# Antibody Fv design against a Bacteroidota DUF4279 protein

The target was a DUF4279 domain-containing protein from Bacteroidota, and the sequence used may represent just one domain of it. The binding site spanned two helices, their adjoining loops and a short stretch of strand. All structures and binding outcomes described here were computed, not measured.

Target sequence: MIEIDTHKVSLKFFDFDCLPDELTKELGLEPTRTALKGQEYYIGPENKRVKKTWKWNFWEHQITIVKKDFWIGNQIDDYIDQVIKPRQENIKNITSKCQSEFSIVQYLYDGCNPGLHFKSNRLKIIADIGAEIDIDIYVLGSEQIENKKRKNNEPQHNVYQTLLRSGLGIHAARC

Starting Fv: VH: EVQLEQSGAELMKPGASVKISCKATGYPFTLAWIEWIKQRPGHSLEWIGEIYLGDLQPYYNEKVKGKVTFTADASSNTAYMQLSSLTSEDSAVYYCARTDPNGRYWGQGTTLTVSS VL: DIELTQSPATLSVTPGDSVSLSCRASQSVVFSLHWYQQKSHESPRLLIKYADTLESGIPSRFSGSGSGTDFTLSINSVETEDFGVYFCQQRNRRPYTFGGGTKLDIK

Structure prediction before any mutation:
Amino acid sequence: MIEIDTHKVSLKFFDFDCLPDELTKELGLEPTRTALKGQEYYIGPENKRVKKTWKWNFWEHQITIVKKDFWIGNQIDDYIDQVIKPRQENIKNITSKCQSEFSIVQYLYDGCNPGLHFKSNRLKIIADIGAEIDIDIYVLGSEQIENKKRKNNEPQHNVYQTLLRSGLGIHAARC
Amino acid sequence: EVQLEQSGAELMKPGASVKISCKATGYPFTLAWIEWIKQRPGHSLEWIGEIYLGDLQPYYNEKVKGKVTFTADASSNTAYMQLSSLTSEDSAVYYCARTDPNGRYWGQGTTLTVSS
Amino acid sequence: DIELTQSPATLSVTPGDSVSLSCRASQSVVFSLHWYQQKSHESPRLLIKYADTLESGIPSRFSGSGSGTDFTLSINSVETEDFGVYFCQQRNRRPYTFGGGTKLDIK
């Protein structure tokens, strides 16, 4: 019954011509998900699943953070500093030939949003490697079916979300 | 840099349970995998499984499902492996290893002896 | 599970010799094959990652090659500190299995 806020941070590559495993070797980084162009997959809730095929080769490295003792901002900074920054030149070489995203997905159950903050030096790193930033925020109840539907980028607002936006909850650390 | 310190040797009776610890220093605990590896005398290395410290999700080798349980405590930077219903086949050196995007680090090993 | 078969089981050599150790996988692991050295009473040490990439701090006399199912670890001009057991590990698919090991002994 207790659902816990979950954050996912990813580096993604799309539409490259080589096998995903070649990116793994070049980056020295194990992916959490790969796909080949034409590979089938399914989206949507279980009673309305739609079959899709991958339009391109895909490679993703993702970390998942369960909100208990962690600040998402610190983990994002660490990801940039420890994963992206040491690999800047390799990533630039890859993105010269394909699309890339730095992705953040948030599933928020307790009505507290710590916010997202990027210092300018880290924004420069993301821009210099040729990646776009993609952010999806889902404000959810306790039901798993609602969680899957809200992954389609239509987050629900609640009173805590409104308070955070108004500046009344200006300290994300209070979350 | 990163250092892994495991708990000391254990001498146990068959049927008992034991909990082996693996404490990390020098690096944030939350962005790593902690893996556990078994090595019986005269045998190769056997991958037991791993736990991701960002969400505490464990993954076990099917051969040891029901035998082992992984946990972790982020505040103390310590991961744990509990072995239950011990038999003589559980006598081995158990290693923890930390894997993050920049390296793979091994603990010193914990010797477990299960003896009647 | 992906099985890794290492050969030979034991290799006796004199310091200065060059040797090759084999690791064969039961199915393709592409490049996700890694080599470790374990000396007596020590934990394993990573030597080679992703089939051919030397880990930082490992002497250049070590090298790796191969992809798919057939992999080789080579030691050019073995030194006395190189004696011990060498393991391969695949990390392409859980469980991340190890080979049986090759013991490198002094002749």
């Amino acid at each position: 019954m207790i659902e816990i806020d979950t954050h996912k941070v990813s580096l993604k590559f799309f539409d490259f011509d080589c096998l995903p495993d070649e990116l793994t070797k070049e980056l020295g980084l194990e992916p959490t998900r790969t796909a080949l162009k034409g590979q089938e997959y399914y989206i949507g809730p279980e009673n309305k699943r739609v079959k899709k095929t991958w339009k391109w080769n895909f490679w993703e490295h993702q970390i998942t953070i369960v909100k208990k003792d962690f600040w998402i901002g610190n983990q994002i900074d660490d990801y940039i500093d420890q994963v992206i920054k040491p690999r800047q030149e390799n990533i630039k070489n890859i993105t010269s030939k394909c699309q890339s995203e730095f992705s953040i997905v948030q599933y928020l159950y307790d009505g507290c949003n710590p916010g997202l903050h990027f210092k300018s030096n880290r924004l420069k790193i993301i821009a210099d490697i040729g990646a776009e930033i993609d952010i999806d925020i889902y404000v959810l109840g306790s039901e798993q079916i609602e969680n899957k539907k809200r992954k389609n980028n239509e987050p629900q607002h609640n009173v805590y979300q409104t308070l955070l936006r108004s500046g009344l909850g200006i300290h994300a650390a209070r979350c | 840099e990163v250092q892994l310190e495991q708990s000391g040797a254990e001498l146990m009776k068959p049927g008992a349970s034991v909990k082996i610890s693996c404490k990390a220093t020098g690096y944030p605990f939350t962005l790593a995998w902690i893996e556990w590896i078994k090595q019986r005398p005269g045998h190769s290395l056997e991958w037991i499984g791993e736990i991701y410290l960002g969400d505490l999700q464990p993954y076990y080798n099917e051969k040891v499902k029901g035998k082992v349980t992984f946990t972790a405590d982020a505040s103390s930077n310590t991961a744990y492996m509990q072995l239950s219903s011990l038999t003589s086949e559980d006598s081995a050196v158990y290693y923890c290893a930390r894997t993050d995007p920049n390296g793979r680090y091994w603990g010193q090993g914990t010797t477990l002896t299960v003896s009647s | 599970d992906i099985e890794l078969t290492q050969s030979p089981a034991t290799l006796s050599v004199t310091p200065g010799d060059s040797v090759s150790l084999s690791c064969r996988a039961s199915q393709s692991v592409v490049f996700s094959l890694h080599w470790y050295q374990q000396k007596s009473h020590e934990s394993p040490r990573l030597l080679i990652k992703y089939a051919d990439t030397l880990e930082s701090g490992i002497p250049s006399r070590f090298s790796g090659s191969g992809s798919g199912t057939d992999f080789t670890l080579s030691i050019n001009s073995v030194e006395t500190e190189d004696f011990g057991v060498y393991f391969c590990q695949q990390r392409n698919r859980r469980p991340y299995t190890f080979g049986g090991g090759t013991k490198l002994d002094i002749k």

HC and LC mark residues of the antibody's heavy and light chains, numbered sequentially along each chain. In the starting model, the LC faced the first helix and its loop (target D21 to E30). The HC covered the strand (target I63 to V66) and the second helix and its loop (target Q75 to R87). Each variant was compared with the parent, meaning the best design up to that point.

## 1. HC N102D

HC N102, in CDR-H3, hydrogen-bonded to target R87 and to the backbone of target Q82. Changing it to aspartate was predicted to be highly damaging, and the starting design remained the parent.

The variant could not be placed reliably on the target. A negative charge beside an arginine looks attractive, but aspartate lacks the amide NH2 with which asparagine can donate a hydrogen bond to a backbone carbonyl. That loss may have mattered more.

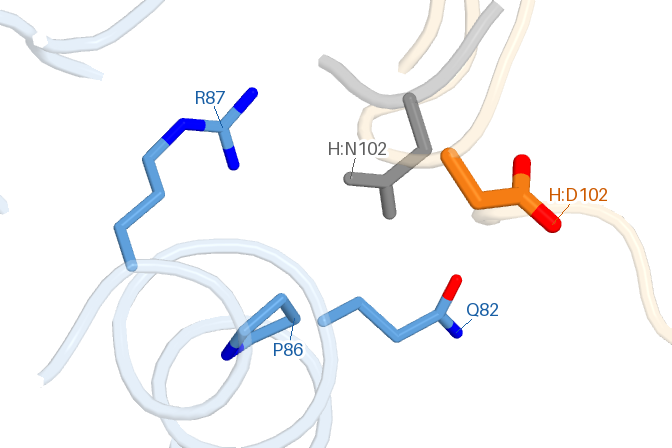
HC N102D near target Q82, P86 and R87, with the old side chain in gray, the new one in orange and target residues in blue. These views use one predicted model apiece and draw its polar contacts as dashes; the text counts only contacts that most of the models share.

## 2. HC N102E

Glutamate was tried in place of the same asparagine, which linked target Q82 and R87. This mutation was expected to reduce affinity sharply and was dropped.

Again the binding geometry was uncertain. Glutamate reaches farther than aspartate but is no better as a donor, which suggested that extra length could not make up for the missing amide.

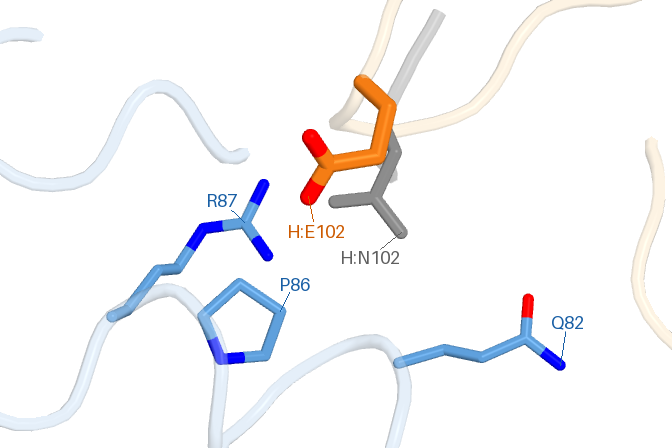
HC N102E laid onto the parent's pose, with target Q82, P86 and R87.

## 3. HC P101K

HC P101, also in CDR-H3, rested against target L29 and V83, while its backbone hydrogen-bonded to target R87. The lysine variant was predicted to bind far worse and was discarded.

No dependable model of the complex emerged. A long, charged side chain probably suited this hydrophobic patch poorly, and removing the proline ring may also have loosened the loop.

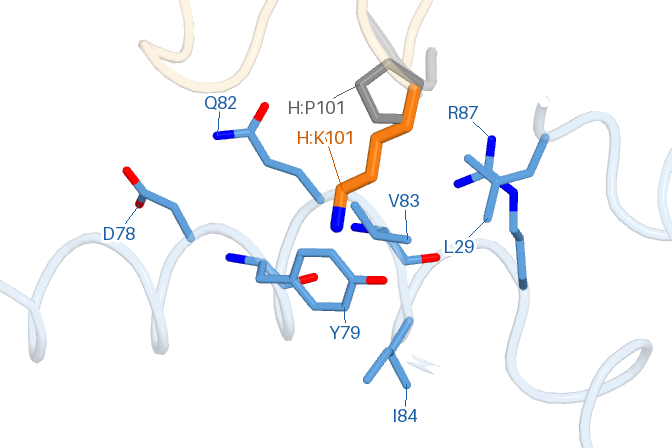
HC P101K laid onto the parent's pose, with target L29, D78, Y79, Q82, V83, I84 and R87.

## 4. HC Y27S

HC Y27, in CDR-H1, only grazed target Q82. Serine here was expected to enhance affinity greatly, and the variant became the parent.

HC S27 made no lasting contact with the target, so direct interactions did not explain the gain. Removing the bulky ring may have let the loop settle more comfortably against the second helix.

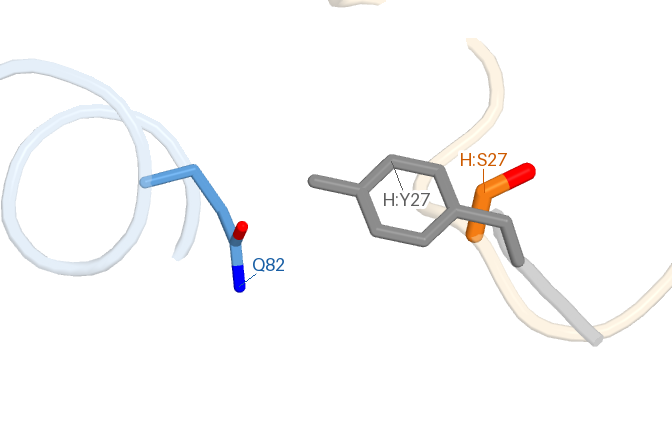
HC Y27S beside target Q82.

## 5. HC P28N

The next CDR-H1 residue, HC P28, lay against target D78. An asparagine in its place was predicted to be very harmful and was not kept.

The modelled pose was too uncertain to assign new contacts. One possibility was that a flexible, polar residue supported the loop's shape less well than the compact, nonpolar proline.

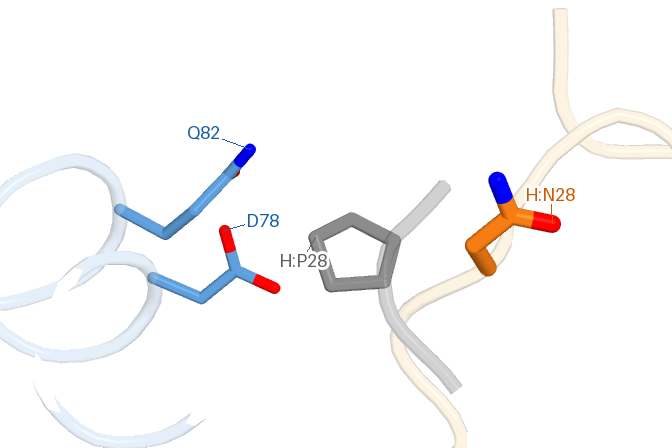
HC P28N with target D78 and Q82.

## 6. LC F31L

LC F31, in CDR-L1, packed against target K25 on the first helix. Leucine was expected to hurt considerably, so the phenylalanine stayed.

LC L31 made only glancing contact with that lysine. A flat aromatic ring can cover a lysine's hydrocarbon stem and interact with its charge, and the smaller, branched leucine apparently could not do the same job.

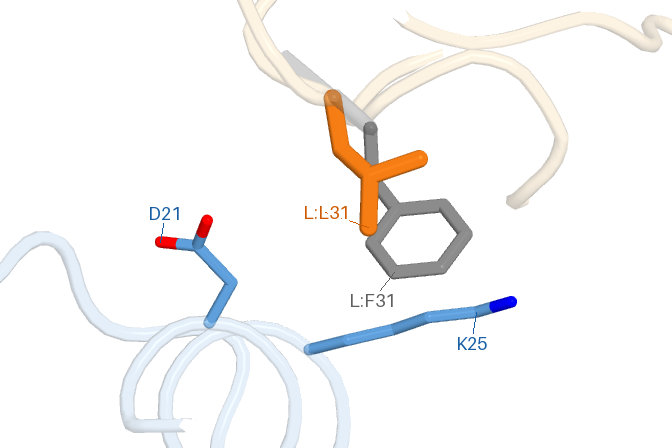
LC F31L with target D21 and K25.

## 7. HC P28V

Valine replaced the proline that sat against target D78. The mutation was predicted to be tolerated, with essentially no change in affinity, and the parent was retained.

HC V28 had no persistent target contact, although HC L56 now packed against target K67. The contact with target D78 therefore seemed dispensable. Valine is nonpolar and restricts the backbone, which may explain why it could stand in for proline when asparagine could not.

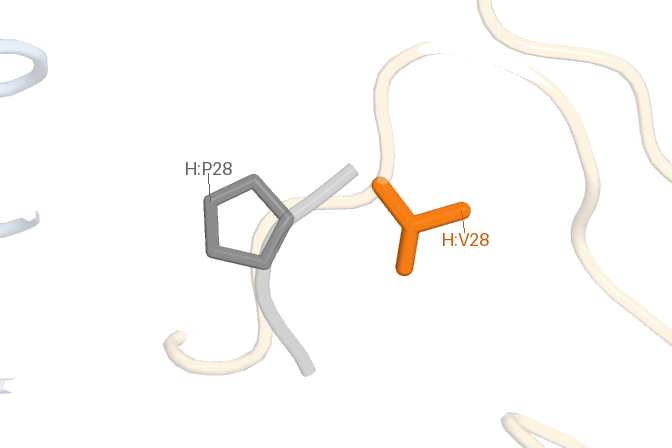
HC P28V with the old binder laid onto the new pose, where no target residue is close enough to be drawn.

## 8. HC L56F

In the parent, HC L56 of CDR-H2 had no regular contact with the target. Phenylalanine was predicted to be helpful and was carried forward alongside HC Y27S.

The new ring just brushed target F70, beyond the end of the strand. Some added aromatic contact may have contributed, though so light a touch was at best a partial explanation.

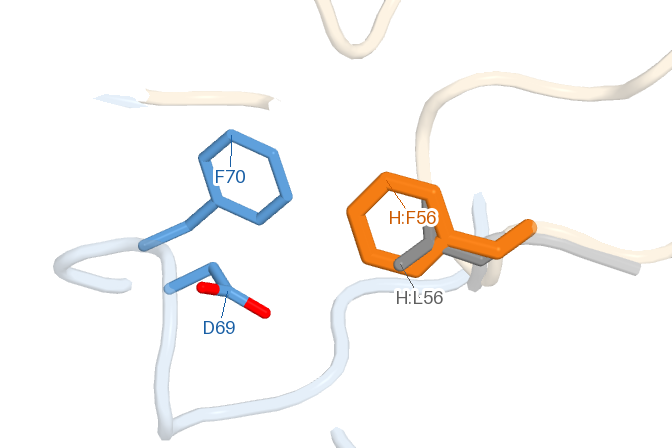
HC L56F with target D69 and F70.

## 9. HC P28N

Asparagine was revisited in the updated parent, where HC P28 packed against both target D78 and Q82. It was again expected to cause a large drop in affinity and was rejected.

This time HC N28 formed a hydrogen bond to target D78. An exposed bond of this kind competes with water, and it probably did not repay the loss of a nonpolar, shape-restricting residue.

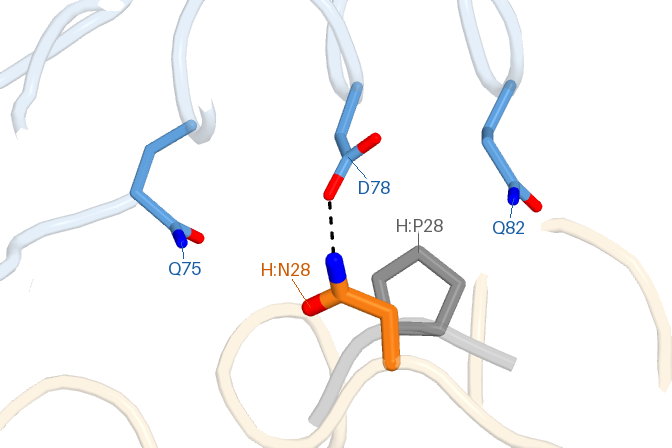
HC P28N with target Q75, D78 and Q82.

## 10. HC G54S

HC G54, in CDR-H2, formed a backbone-to-backbone hydrogen bond with target V66. With serine, the design was predicted to bind much worse, and the parent stood.

HC S54 lost that bond and only skimmed target T64, I65, V66 and F70. HC Y52 lost its packing and hydrogen bond with target T64, and HC P28 came away from target D78, while HC L31 gained contact with target Y79. Even a small side chain seemed to prevent the close approach to the strand that glycine allowed.

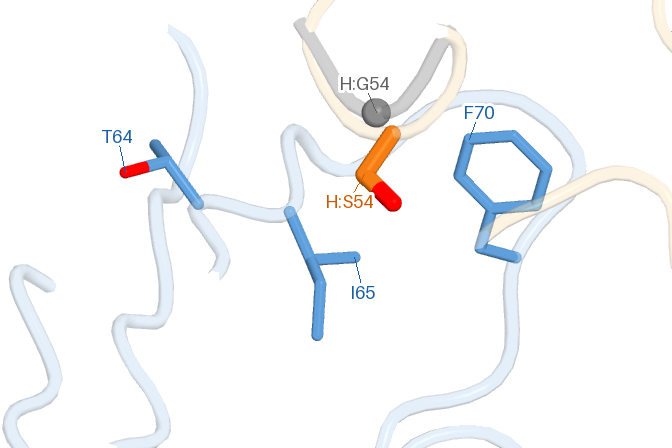
HC G54S with target T64, I65 and F70.

## 11. LC V30Q

LC V30, in CDR-L1, sat against target D21. Glutamine was predicted to be harmless but to offer no advantage, so it was not adopted.

LC Q30 packed against the same aspartate without forming a hydrogen bond. The position appeared to accept a polar residue, but polarity alone added nothing.

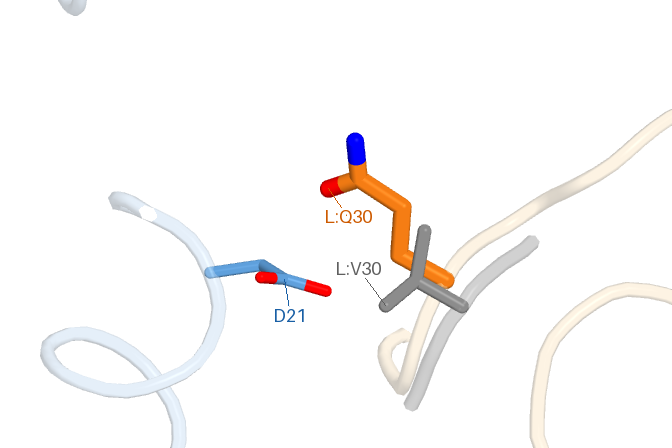
LC V30Q beside target D21.

## 12. LC V30S

The valine touching target D21 was next changed to serine. This was expected to help, and the variant became the new parent.

LC S30 hydrogen-bonded to target D21, and HC L31 picked up contact with target V83. The short serine probably held its hydroxyl at a suitable distance from the carboxylate, whereas valine had no side-chain donor and glutamine was longer and more mobile.

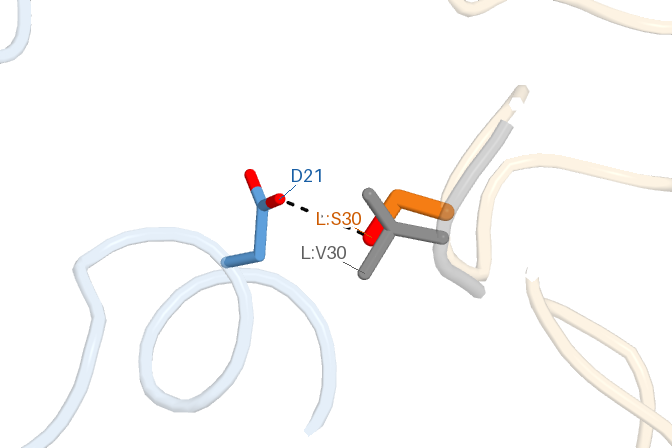
LC V30S beside target D21.

## 13. HC W33K

HC W33, in CDR-H1, made no consistent contact with the target. Lysine was predicted to be advantageous and was added to the parent.

HC K33 formed a salt bridge with target E30, and so did HC R104. HC T30 gained packing against target I65, and HC D55 gained a backbone hydrogen bond with target T64. Contacts were lost between HC P28 and target Q82, HC F29 and target F70, and HC L31 and target V83. Pairing the glutamate with positive charge was the likeliest benefit, though the wider rearrangement may have contributed.

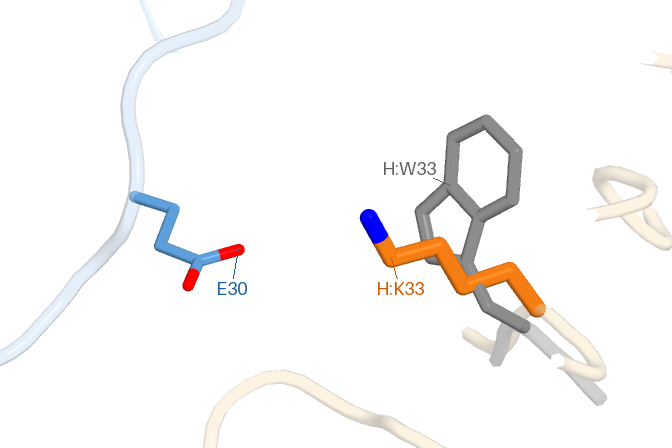
HC W33K with target E30.

## 14. HC N102D

Aspartate was tried again at HC N102, which now hydrogen-bonded to target R87 and to both the backbone and side chain of target Q82. The mutation was expected to reduce affinity and was left out.

HC D102 lost these bonds and stayed only loosely in touch with target R87, forming no salt bridge. HC T30 also lost its packing against target I65 and its hydrogen bond to target Q75. As with the earlier acidic variants, the result pointed to a need for the neutral amide.

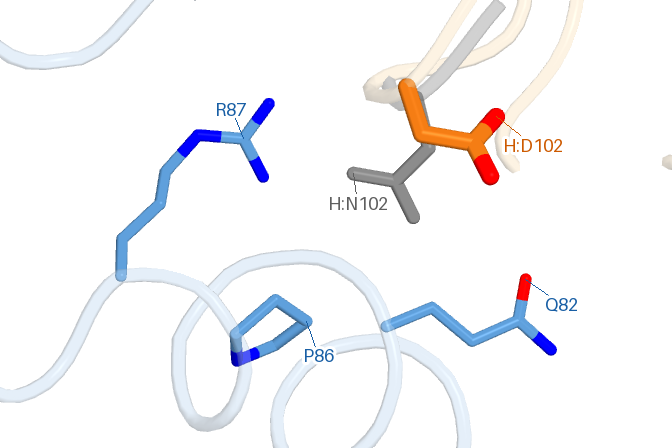
HC N102D with target Q82, P86 and R87.

## 15. HC D55I

HC D55, in CDR-H2, packed against target T64 and V66 and shared a backbone hydrogen bond with target T64. Isoleucine was predicted to be severely damaging, leaving the parent unchanged.

HC I55 kept all these interactions, and HC F29, F56 and A74 gained packing against target F70, so the contacts did not account for the result. Aspartate often stabilizes tight turns, and a branched hydrophobic residue may have strained this one.

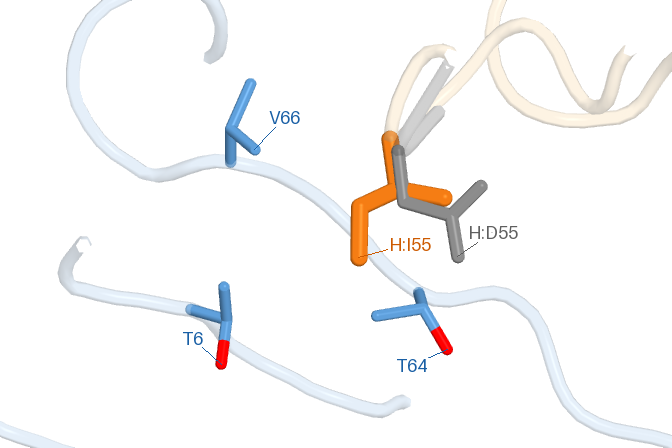
HC D55I with target T6, T64 and V66.

## 16. HC D55Y

Tyrosine replaced the same aspartate, which lay along target T64 and V66. The variant was predicted to bind worse and was set aside.

HC Y55 still packed against both residues but lost the backbone hydrogen bond to target T64. That loss could not be the whole story, because isoleucine kept the bond and fared worse still. Both results were consistent with a turn that preferred a small, polar residue.

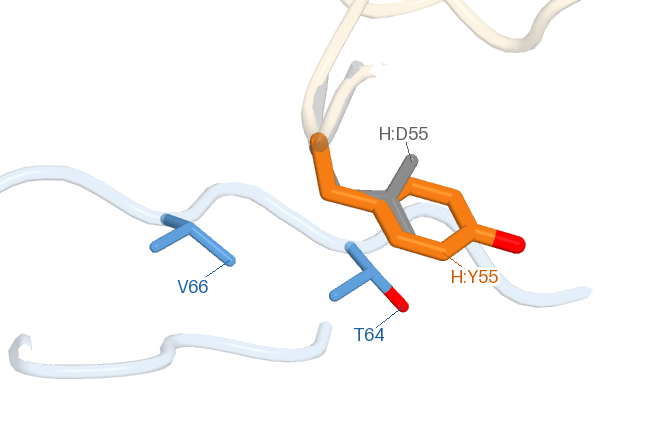
HC D55Y with target T64 and V66.

## Final design and the target's preferences

The best design combined HC Y27S+W33K+L56F with LC V30S. It was predicted to bind far better than the starting Fv, and its interface was modelled with confidence.

Final Fv: VH: EVQLEQSGAELMKPGASVKISCKATGSPFTLAKIEWIKQRPGHSLEWIGEIYLGDFQPYYNEKVKGKVTFTADASSNTAYMQLSSLTSEDSAVYYCARTDPNGRYWGQGTTLTVSS VL: DIELTQSPATLSVTPGDSVSLSCRASQSVSFSLHWYQQKSHESPRLLIKYADTLESGIPSRFSGSGSGTDFTLSINSVETEDFGVYFCQQRNRRPYTFGGGTKLDIK

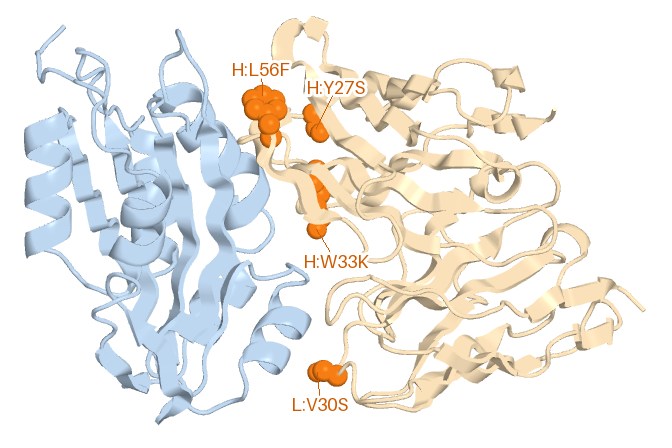
The final complex, with the target in pale blue, the binder in pale orange and the side chains that differ from the start as orange spheres.

Around the first helix, the predictions favored complementary charges and well-placed hydrogen bonds. HC K33, HC R104 and LC R91 all formed salt bridges with target E30, and a short hydroxyl at LC S30 suited target D21. Target K25 paired with LC D52 and was covered by the rings of LC F31 and LC Y50.

Along the strand, the models favored backbone pairing through HC G54 and HC D55, with glycine and aspartate left in place. On the second helix, HC T30 hydrogen-bonded to target Q75, and HC L31 provided nonpolar packing against target D78, Y79 and Q82. Compact HC P101 suited target V83, and the neutral amide of HC N102 linked target Q82 and R87. At the margins, the predictions preferred a small serine at HC 27, proline or valine at HC 28, and phenylalanine at HC 56.

The changes to avoid, according to the predictions, were acids at HC 102, lysine at HC 101, asparagine at HC 28, even a small side chain at HC 54, bulky hydrophobic residues at HC 55, and loss of the aromatic ring at LC 31.